The target is an invasion associated locus B family protein from Sphingomonadales: MISFLFALAFGAQTAPASAPAAAPAAPAPGVWTFRESTDPAQPKSSTATVRAADGSRLLLRCDTVNVPIVSVQFMPKPAVAAGDSRIVTLTLDEGLADMTSWLFPGKGAYNGETAEVFLIVEEIAKAKKVRIGFPEGETMVEREFAGPGGDAMFRKVYATCGMPYAMPSVTPAPKKQ

The starting design is a 69-residue minibinder: EPLLTKEEAEFMMEQTKIAINKSKEMAKTKEFKKMLKKNPEVMKRHDKFLDRLEKLMKKLQKEYKENYL

Computed backbone of the complex, before any changes:
């Protein structure tokens, strides 16, 4: 979503540059990483992300630009053009595929529906393997990712948005005791 | 004491309604019917997911009535 809002292109008037310094190594495939925004002048955000060997990503993201929104996103390589909603299949371990309709705003598949996201995230947190896919023309775009080994990073993402890690509710969750 | 303002609760109920409607409309598509033909068991997964959303909607409606009306 955000990648689409501020794509301003100005003419480039740069001399050929020297090779830049080596970038830090990217996280290894299958390793989930948590990242949080660092600029206090900008709305808070955070992600829990995993990569496949080809650089495709599965991620949970919190944005607080307007209302807080937690979304699950699947960013395949190569990127998928913007288009109509499609059925995204999600297969956890060796289970049956779950199917939900996701948006395709331009890079990949996006689901920001609060209740759907929690249902999906709760299951991903318990899985050792996550296979996610969608149709593209007559073929299937599908990738497999390692599971996160529990819900700890997902709880951090929800905390960024001030949202309980639970199905939506008007009242607070019961406290222990 | 509610966690959400009235406006926030209304927004959450609207988002849940949208999710329910999207799930129902998805089940009518040719794409879903092709997947169902290939593996009938996916209907059980769809029904379970939709049931959880509908139960959530009923819960939110009850909480909304109790806290804001």
């Amino acid at each position: 979503m955000i990648s689409f809002l501020f794509a301003l292109a100005f003419g480039a008037q740069t001399a050929p540059a020297s090779a830049p310094a080596a970038a830090p190594a990217a996280p290894a495939p299958g390793v989930w990483t948590f990242r949080e925004s660092t600029d206090p002048a900008q709305p808070k955000s955070s992600t829990a992300t995993v990569r496949a060997a080809d650089g495709s990503r599965l991620l949970l993201r919190c944005d607080t630009v307007n209302v807080p929104i937690v979304s699950v996103q699947f960013m395949p390589k190569p990127a998928v053009a913007a288009g109509d909603s499609r059925i995204v299949t999600l297969t956890l371990d060796e289970g049956l595929a779950d199917m939900t309709s996701w948006l395709f705003p331009g890079k990949g598949a996006y689901n920001g529906e609060t209740a759907e996201v929690f249902l999906i995230v709760e299951e991903i947190a318990k899985a050792k393997k996550v296979r996610i896919g969608f149709p593209e023309g007559e073929t299937m775009v599908e990738r497999e990712f390692a599971g996160p080994g529990g819900d700890a990073m997902f709880r951090k993402v929800y905390a960024t948005c001030g949202m309980p890690y639970a199905m939506p509710s008007v009242t607070p969750a019961p406290k222990k005791q | 004491e509610p966690l959400l303002t009235k406006e926030e609760a209304e927004f959450m109920m609207e988002q849940t309604k949208i999710a329910i409607n999207k799930s129902k409309e998805m089940a009518k598509t040719k794409e879903f019917k092709k997947m169902l033909k290939k593996n009938p068991e996916v209907m059980k997964r769809h029904d379970k997911f939709l049931d959880r959303l509908e139960k959530l909607m009923k819960k939110l409606q009850k909480e909304y009535k109790e806290n804001y009306l």

The binder's three helices cover target strands bearing I87 and M99, a neighbouring loop with L96, and a helix bearing E116 and L119. Its two ends meet the target's tail around P168 to P172. Every structure and effect described here is computed, not measured. Each variant is built on the best design so far, called the template.

Problem: Does P2->L/K22->Y strengthen or weaken the predicted complex with the target?

Solution: It weakens it greatly in the prediction. In the template, K22 on helix 1 forms a salt bridge with target E113 and a hydrogen bond to the target's S101 backbone, while P2 in the opening loop only grazes target V170. The variant cannot be placed reliably. Losing the lysine's charge may matter, but neither replacement is tested alone.

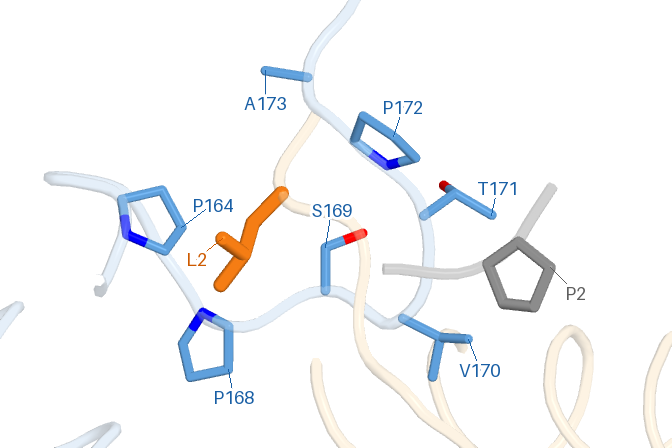
P2->L is shown near target V170 and T171, with the variant laid onto the template's pose, the old side chain gray, the new one orange and target residues blue. Only one of the repeated predictions is pictured each time, with dashes for its possible hydrogen bonds; the text goes by what most predictions agree on, which may be fewer bonds.

Problem: I'm curious whether M26->I leaves the target bound more firmly than the template does.

Solution: No, it is predicted to bind about as firmly, so M26 stays. Both side chains reach from helix 1 to target I87, M99, T100 and S101, suggesting that branched isoleucine can cover this patch much as flexible methionine does.

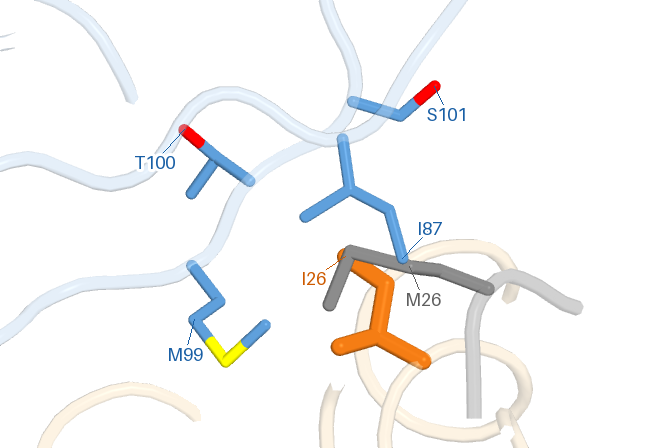
M26->I is shown with target I87, M99, T100 and S101.

Problem: Can you tell me whether predicted binding gets worse or better with Q15->K?

Solution: Better, most likely, and K15 joins the template. The glutamine on helix 1 hardly reaches target E113, whereas the longer, positively charged lysine forms a salt bridge with it, a plausible source of the gain. Binder E31 also gains a hydrogen bond to the target's I87 backbone.

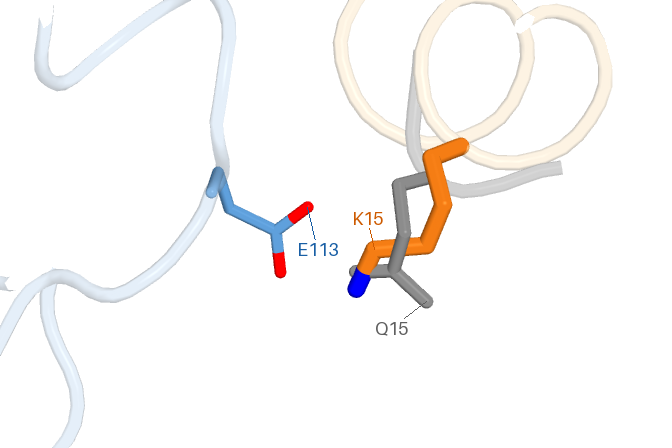
Q15->K is shown with target E113.

Problem: Should I expect L3->I/R52->K to leave binding intact, or change it?

Solution: Expect a change for the better, and both replacements are carried forward. Loop residue 3 keeps its backbone hydrogen bond with target V170 and still rests on target T171 and P172. On helix 3, lysine lies against target L119 as arginine does. These unchanged contacts neither explain the gain nor show which replacement supplies it.

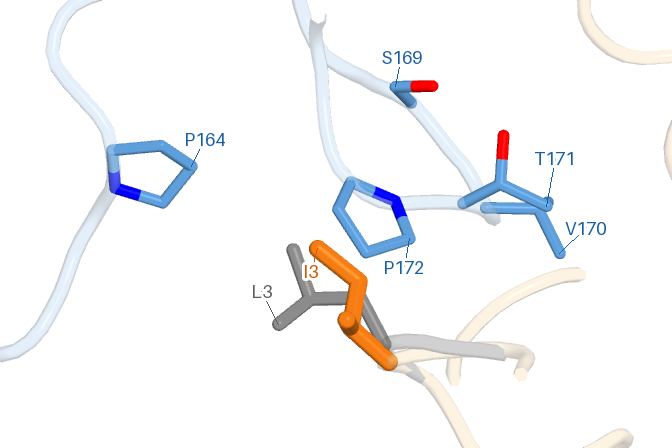
L3->I is shown with target V170, T171 and P172.

Problem: Does P2->L/F32->R/N67->Y strengthen or weaken the complex?

Solution: It is predicted to weaken it severely and is dropped. F32 on helix 2 sits against target I87 and M99, while binder P2 and N67 merely brush the tail. Arginine would bring a charge to a hydrophobic patch, but no trustworthy pose emerges, and the other replacements may share the blame.

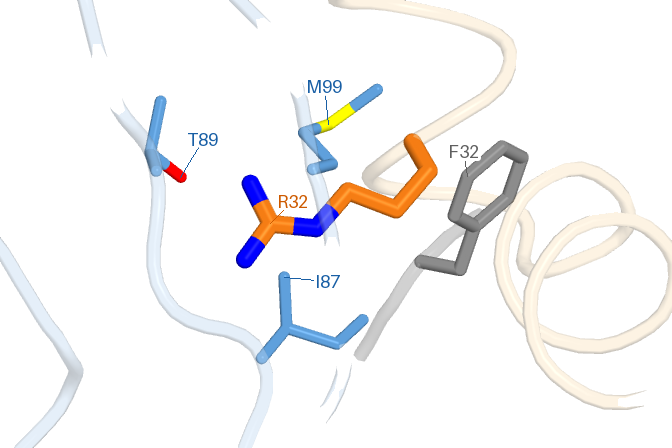
F32->R is shown with target I87, T89 and M99.

Problem: I would appreciate your insight: does R45->H/K52->M/K59->M hold the target more firmly than the template does?

Solution: No, far less firmly, according to the prediction. In the template, R45 pairs with target D98, K52 leans on target L119, and K59 hydrogen bonds to target S169 and the P168 backbone. The variant has no dependable pose. Stripping positive charge from helix 3, which faces acidic target residues, is a possible cause.

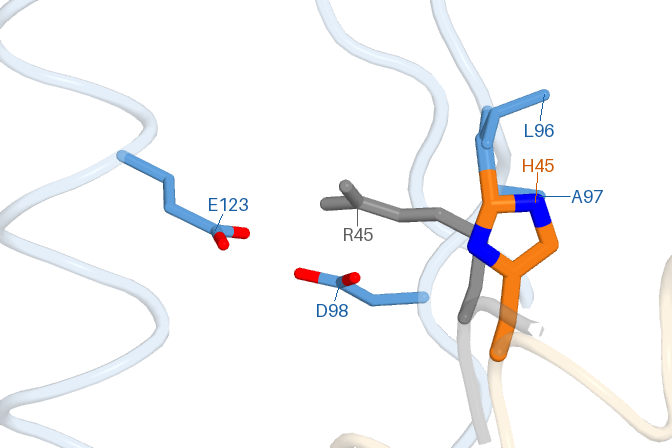
R45->H is shown with target L96, A97, D98 and E123.

Problem: Can you tell me, please, whether modelled binding gets worse or better with R45->Y?

Solution: Much worse, most likely, so R45 stays. Tyrosine still touches target L96 and adds A97, but its neutral ring cannot form the salt bridge with target D98. Binder M35 and E41 also lose contact with target T89 and L96, respectively. This lone replacement suggests that aromatic packing is a poor substitute for arginine's charge and reach.

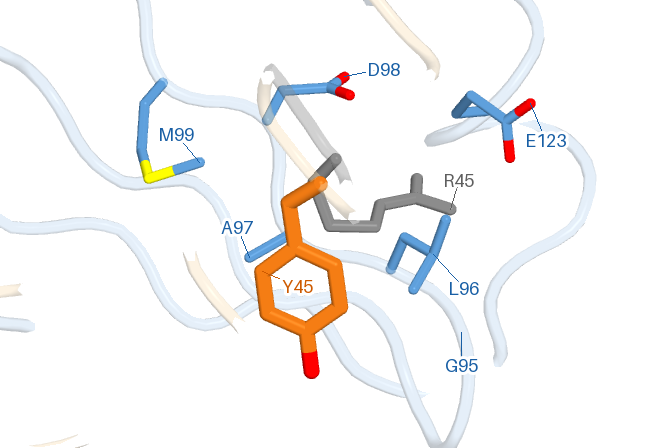
R45->Y is shown with target L96, A97, D98 and M99.

Problem: Should I expect E1->M/M26->L/N67->Y to preserve binding, or change it?

Solution: Expect a large change for the worse, so the template stands. Residue 1 remains peripheral, and Y67 settles against target T171. L26 no longer reaches target S101, and neither does K22 pack there, while F32 and M35 lose target I87. Leucine's shape may disturb this cluster where isoleucine is tolerated, though its effect is not isolated.

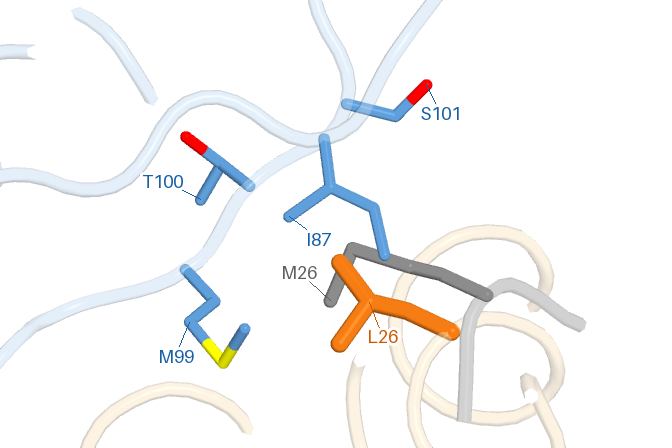
M26->L is shown with target I87, M99, T100 and S101.

Problem: Does K55->R strengthen or weaken the complex with the target?

Solution: It does neither appreciably in the prediction, and K55 stays. This helix 3 position makes no lasting target contact with either side chain, and the charge is conserved, so there is probably little to alter.

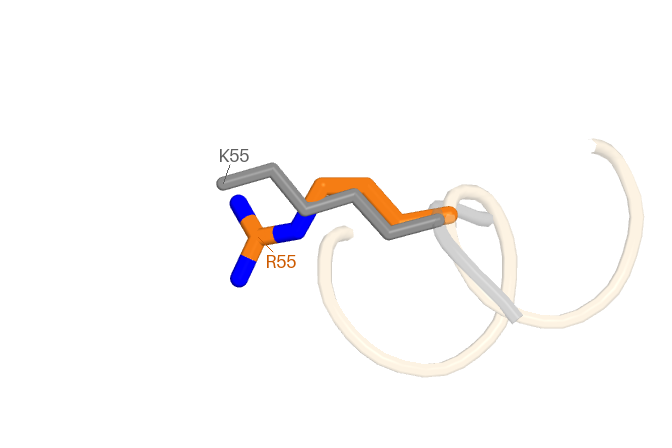
K55->R is shown with no target residue close enough to draw.

Problem: I'm curious whether V42->T leaves the target more firmly bound.

Solution: No, computed binding is about the same, and V42 stays. Threonine resembles valine in size and branching, and it keeps the contact from helix 3 to target M99. The added hydroxyl seems tolerated without bringing a benefit.

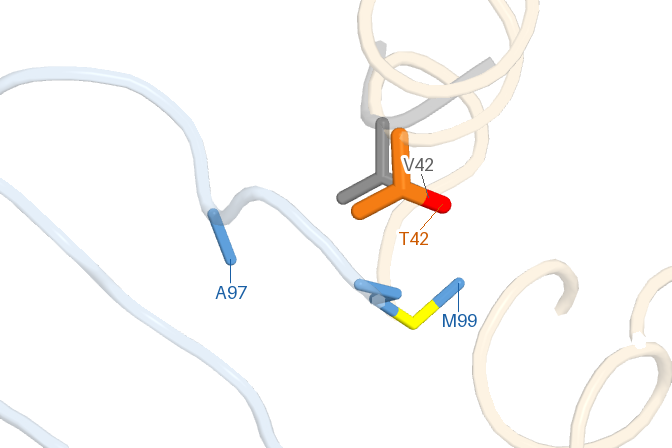
V42->T is shown with target A97 and M99.

Problem: Can you tell me whether predicted binding gets worse or better with I3->L/R45->Y/E54->K?

Solution: Far worse, most likely, and nothing is kept. L3 retains the tail contacts, and position 54 on helix 3 has no consistent target partner either way. Y45 spreads over target L96, A97 and M99 but loses the D98 salt bridge. Since R45->Y alone is very costly, it probably accounts for much of the drop.

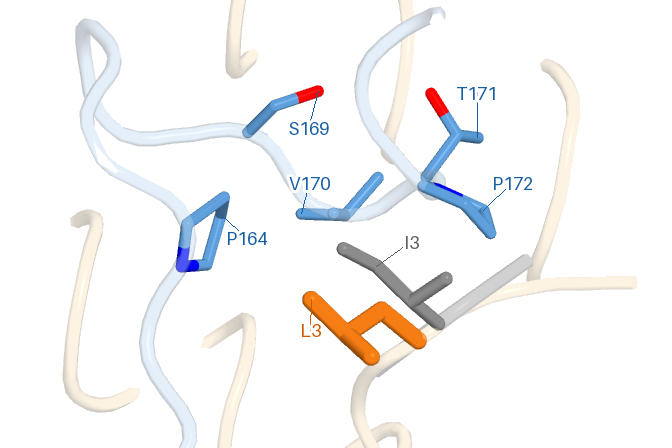
I3->L is shown with target V170, T171 and P172.

Problem: Should I expect M35->I/V42->Q/N67->I to leave binding intact, or change it?

Solution: Expect it to stay roughly intact, with the template unchanged. I35 on helix 2 keeps target I87 and M99 but loses T89. Q42 adds contact with target L96 and A97, including a hydrogen bond to the A97 backbone, and I67 meets target V170. Binder K22 and K59 lose hydrogen bonds to the target backbone, so gains and losses may cancel.

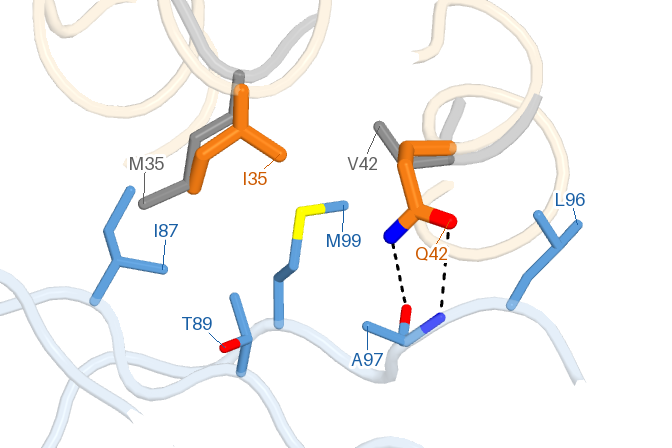
M35->I/V42->Q is shown with target I87, T89, L96, A97 and M99.

Problem: Does E1->D/R45->E/K52->R strengthen or weaken the complex?

Solution: It sharply weakens the modelled complex and is discarded. Residue 1 still only skims the tail, and R52 gains a salt bridge with target E122. E45 touches target L96 and A97, but puts a negative charge near target D98, arginine's former partner. Repulsion is a reasonable inference, although undoing the earlier R52->K could also contribute.

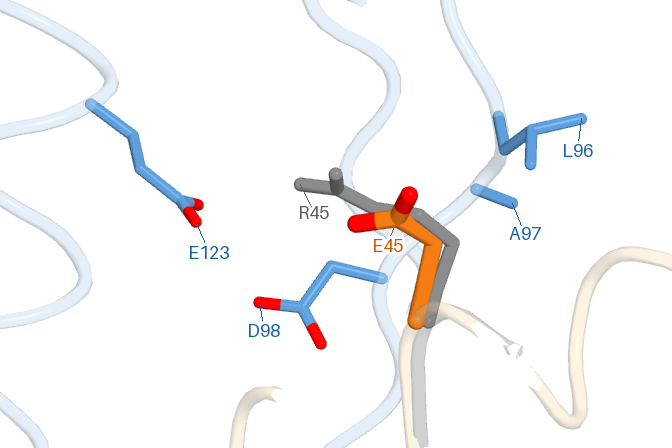
R45->E is shown with target L96, A97, D98 and E123.

Problem: I would welcome your insight: does R45->Y/H46->Q bind the target more firmly than the template does?

Solution: No, it is predicted to bind much less firmly, and the template stands. Y45 lies against target L96, A97 and D98, but without arginine's charge pairing. H46 has no regular target contact, and Q46 only grazes target M99, so the neighbouring replacement offers no evident rescue.

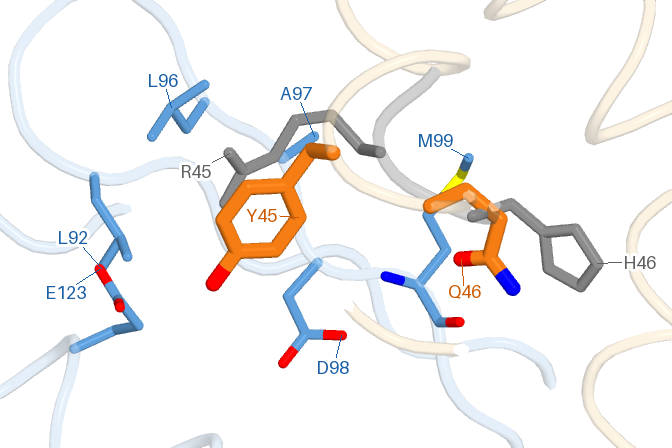
R45->Y/H46->Q is shown with target L96, A97, D98 and M99.

Problem: Can you tell me, please, whether predicted binding gets worse or better with M43->Q/K59->A/E63->F?

Solution: Far better, most likely, and all three helix 3 replacements are kept. Position 43 makes no stable target contact before or after. K59 and E63 give up their hydrogen bonds to the tail, and instead the small A59 rests on target S169 and the F63 ring on target P168. The pose shifts: I3 leaves target V170 to P172 for M167 and P168, and L4 gains target P164. Aromatic rings pack well against proline, and a more hydrophobic fit may explain the gain, but no single replacement can be credited.

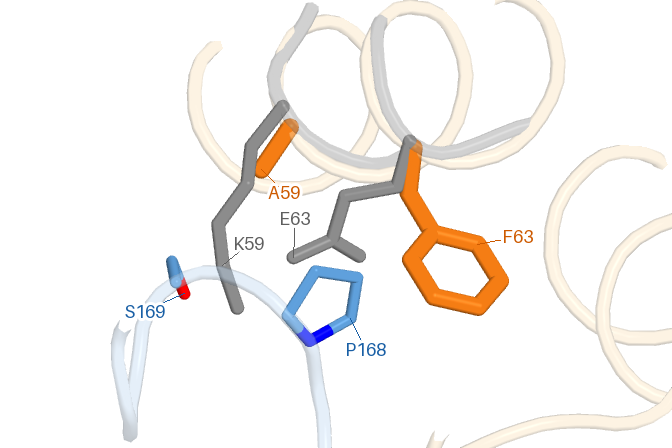
K59->A/E63->F is shown with target P168 and S169, the old binder laid onto the new pose.

The best design carries L3->I/Q15->K/M43->Q/R52->K/K59->A/E63->F. Its interface is confidently modelled, and it is predicted to bind far better than the start.

Final sequence: EPILTKEEAEFMMEKTKIAINKSKEMAKTKEFKKMLKKNPEVQKRHDKFLDKLEKLMKALQKFYKENYL

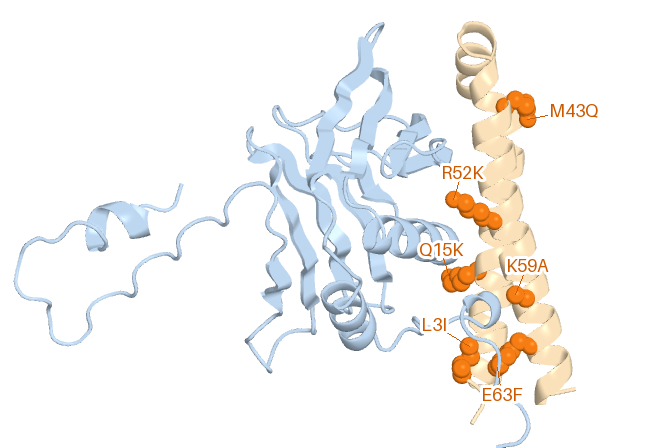
The final complex is shown with the target pale blue, the binder pale orange and side chains that differ from the start as orange spheres.

The predictions favor hydrophobic cover over target I87 and M99, supplied by binder M26, F32 and M35. Isoleucine is tolerated at 26, and threonine at nearby 42. Binder F49, L53 and L56 cover target L119, though none is varied. Along the target's P164 to S169, the favored arrangement is nonpolar, with aliphatic I3 and L4, small A59 and aromatic F63.

They also favor long, positive side chains near the target's acids. Arginine at 45 is the clearest case, since every variant lacking it fares far worse, and lysine at 15 helps by itself. Particular pairings depend on the pose, however. In the final model, K15 touches target T114 and R45 lies on target L96, A97 and M99, while the salt bridges run from K22 to target E116 and from K52 to target D98 and E123.

The predictions argue most directly against tyrosine at 45. Histidine or glutamate there, P2->L, K22->Y, M26->L, F32->R and N67->Y also deserve caution, although each appears only in combination with other replacements.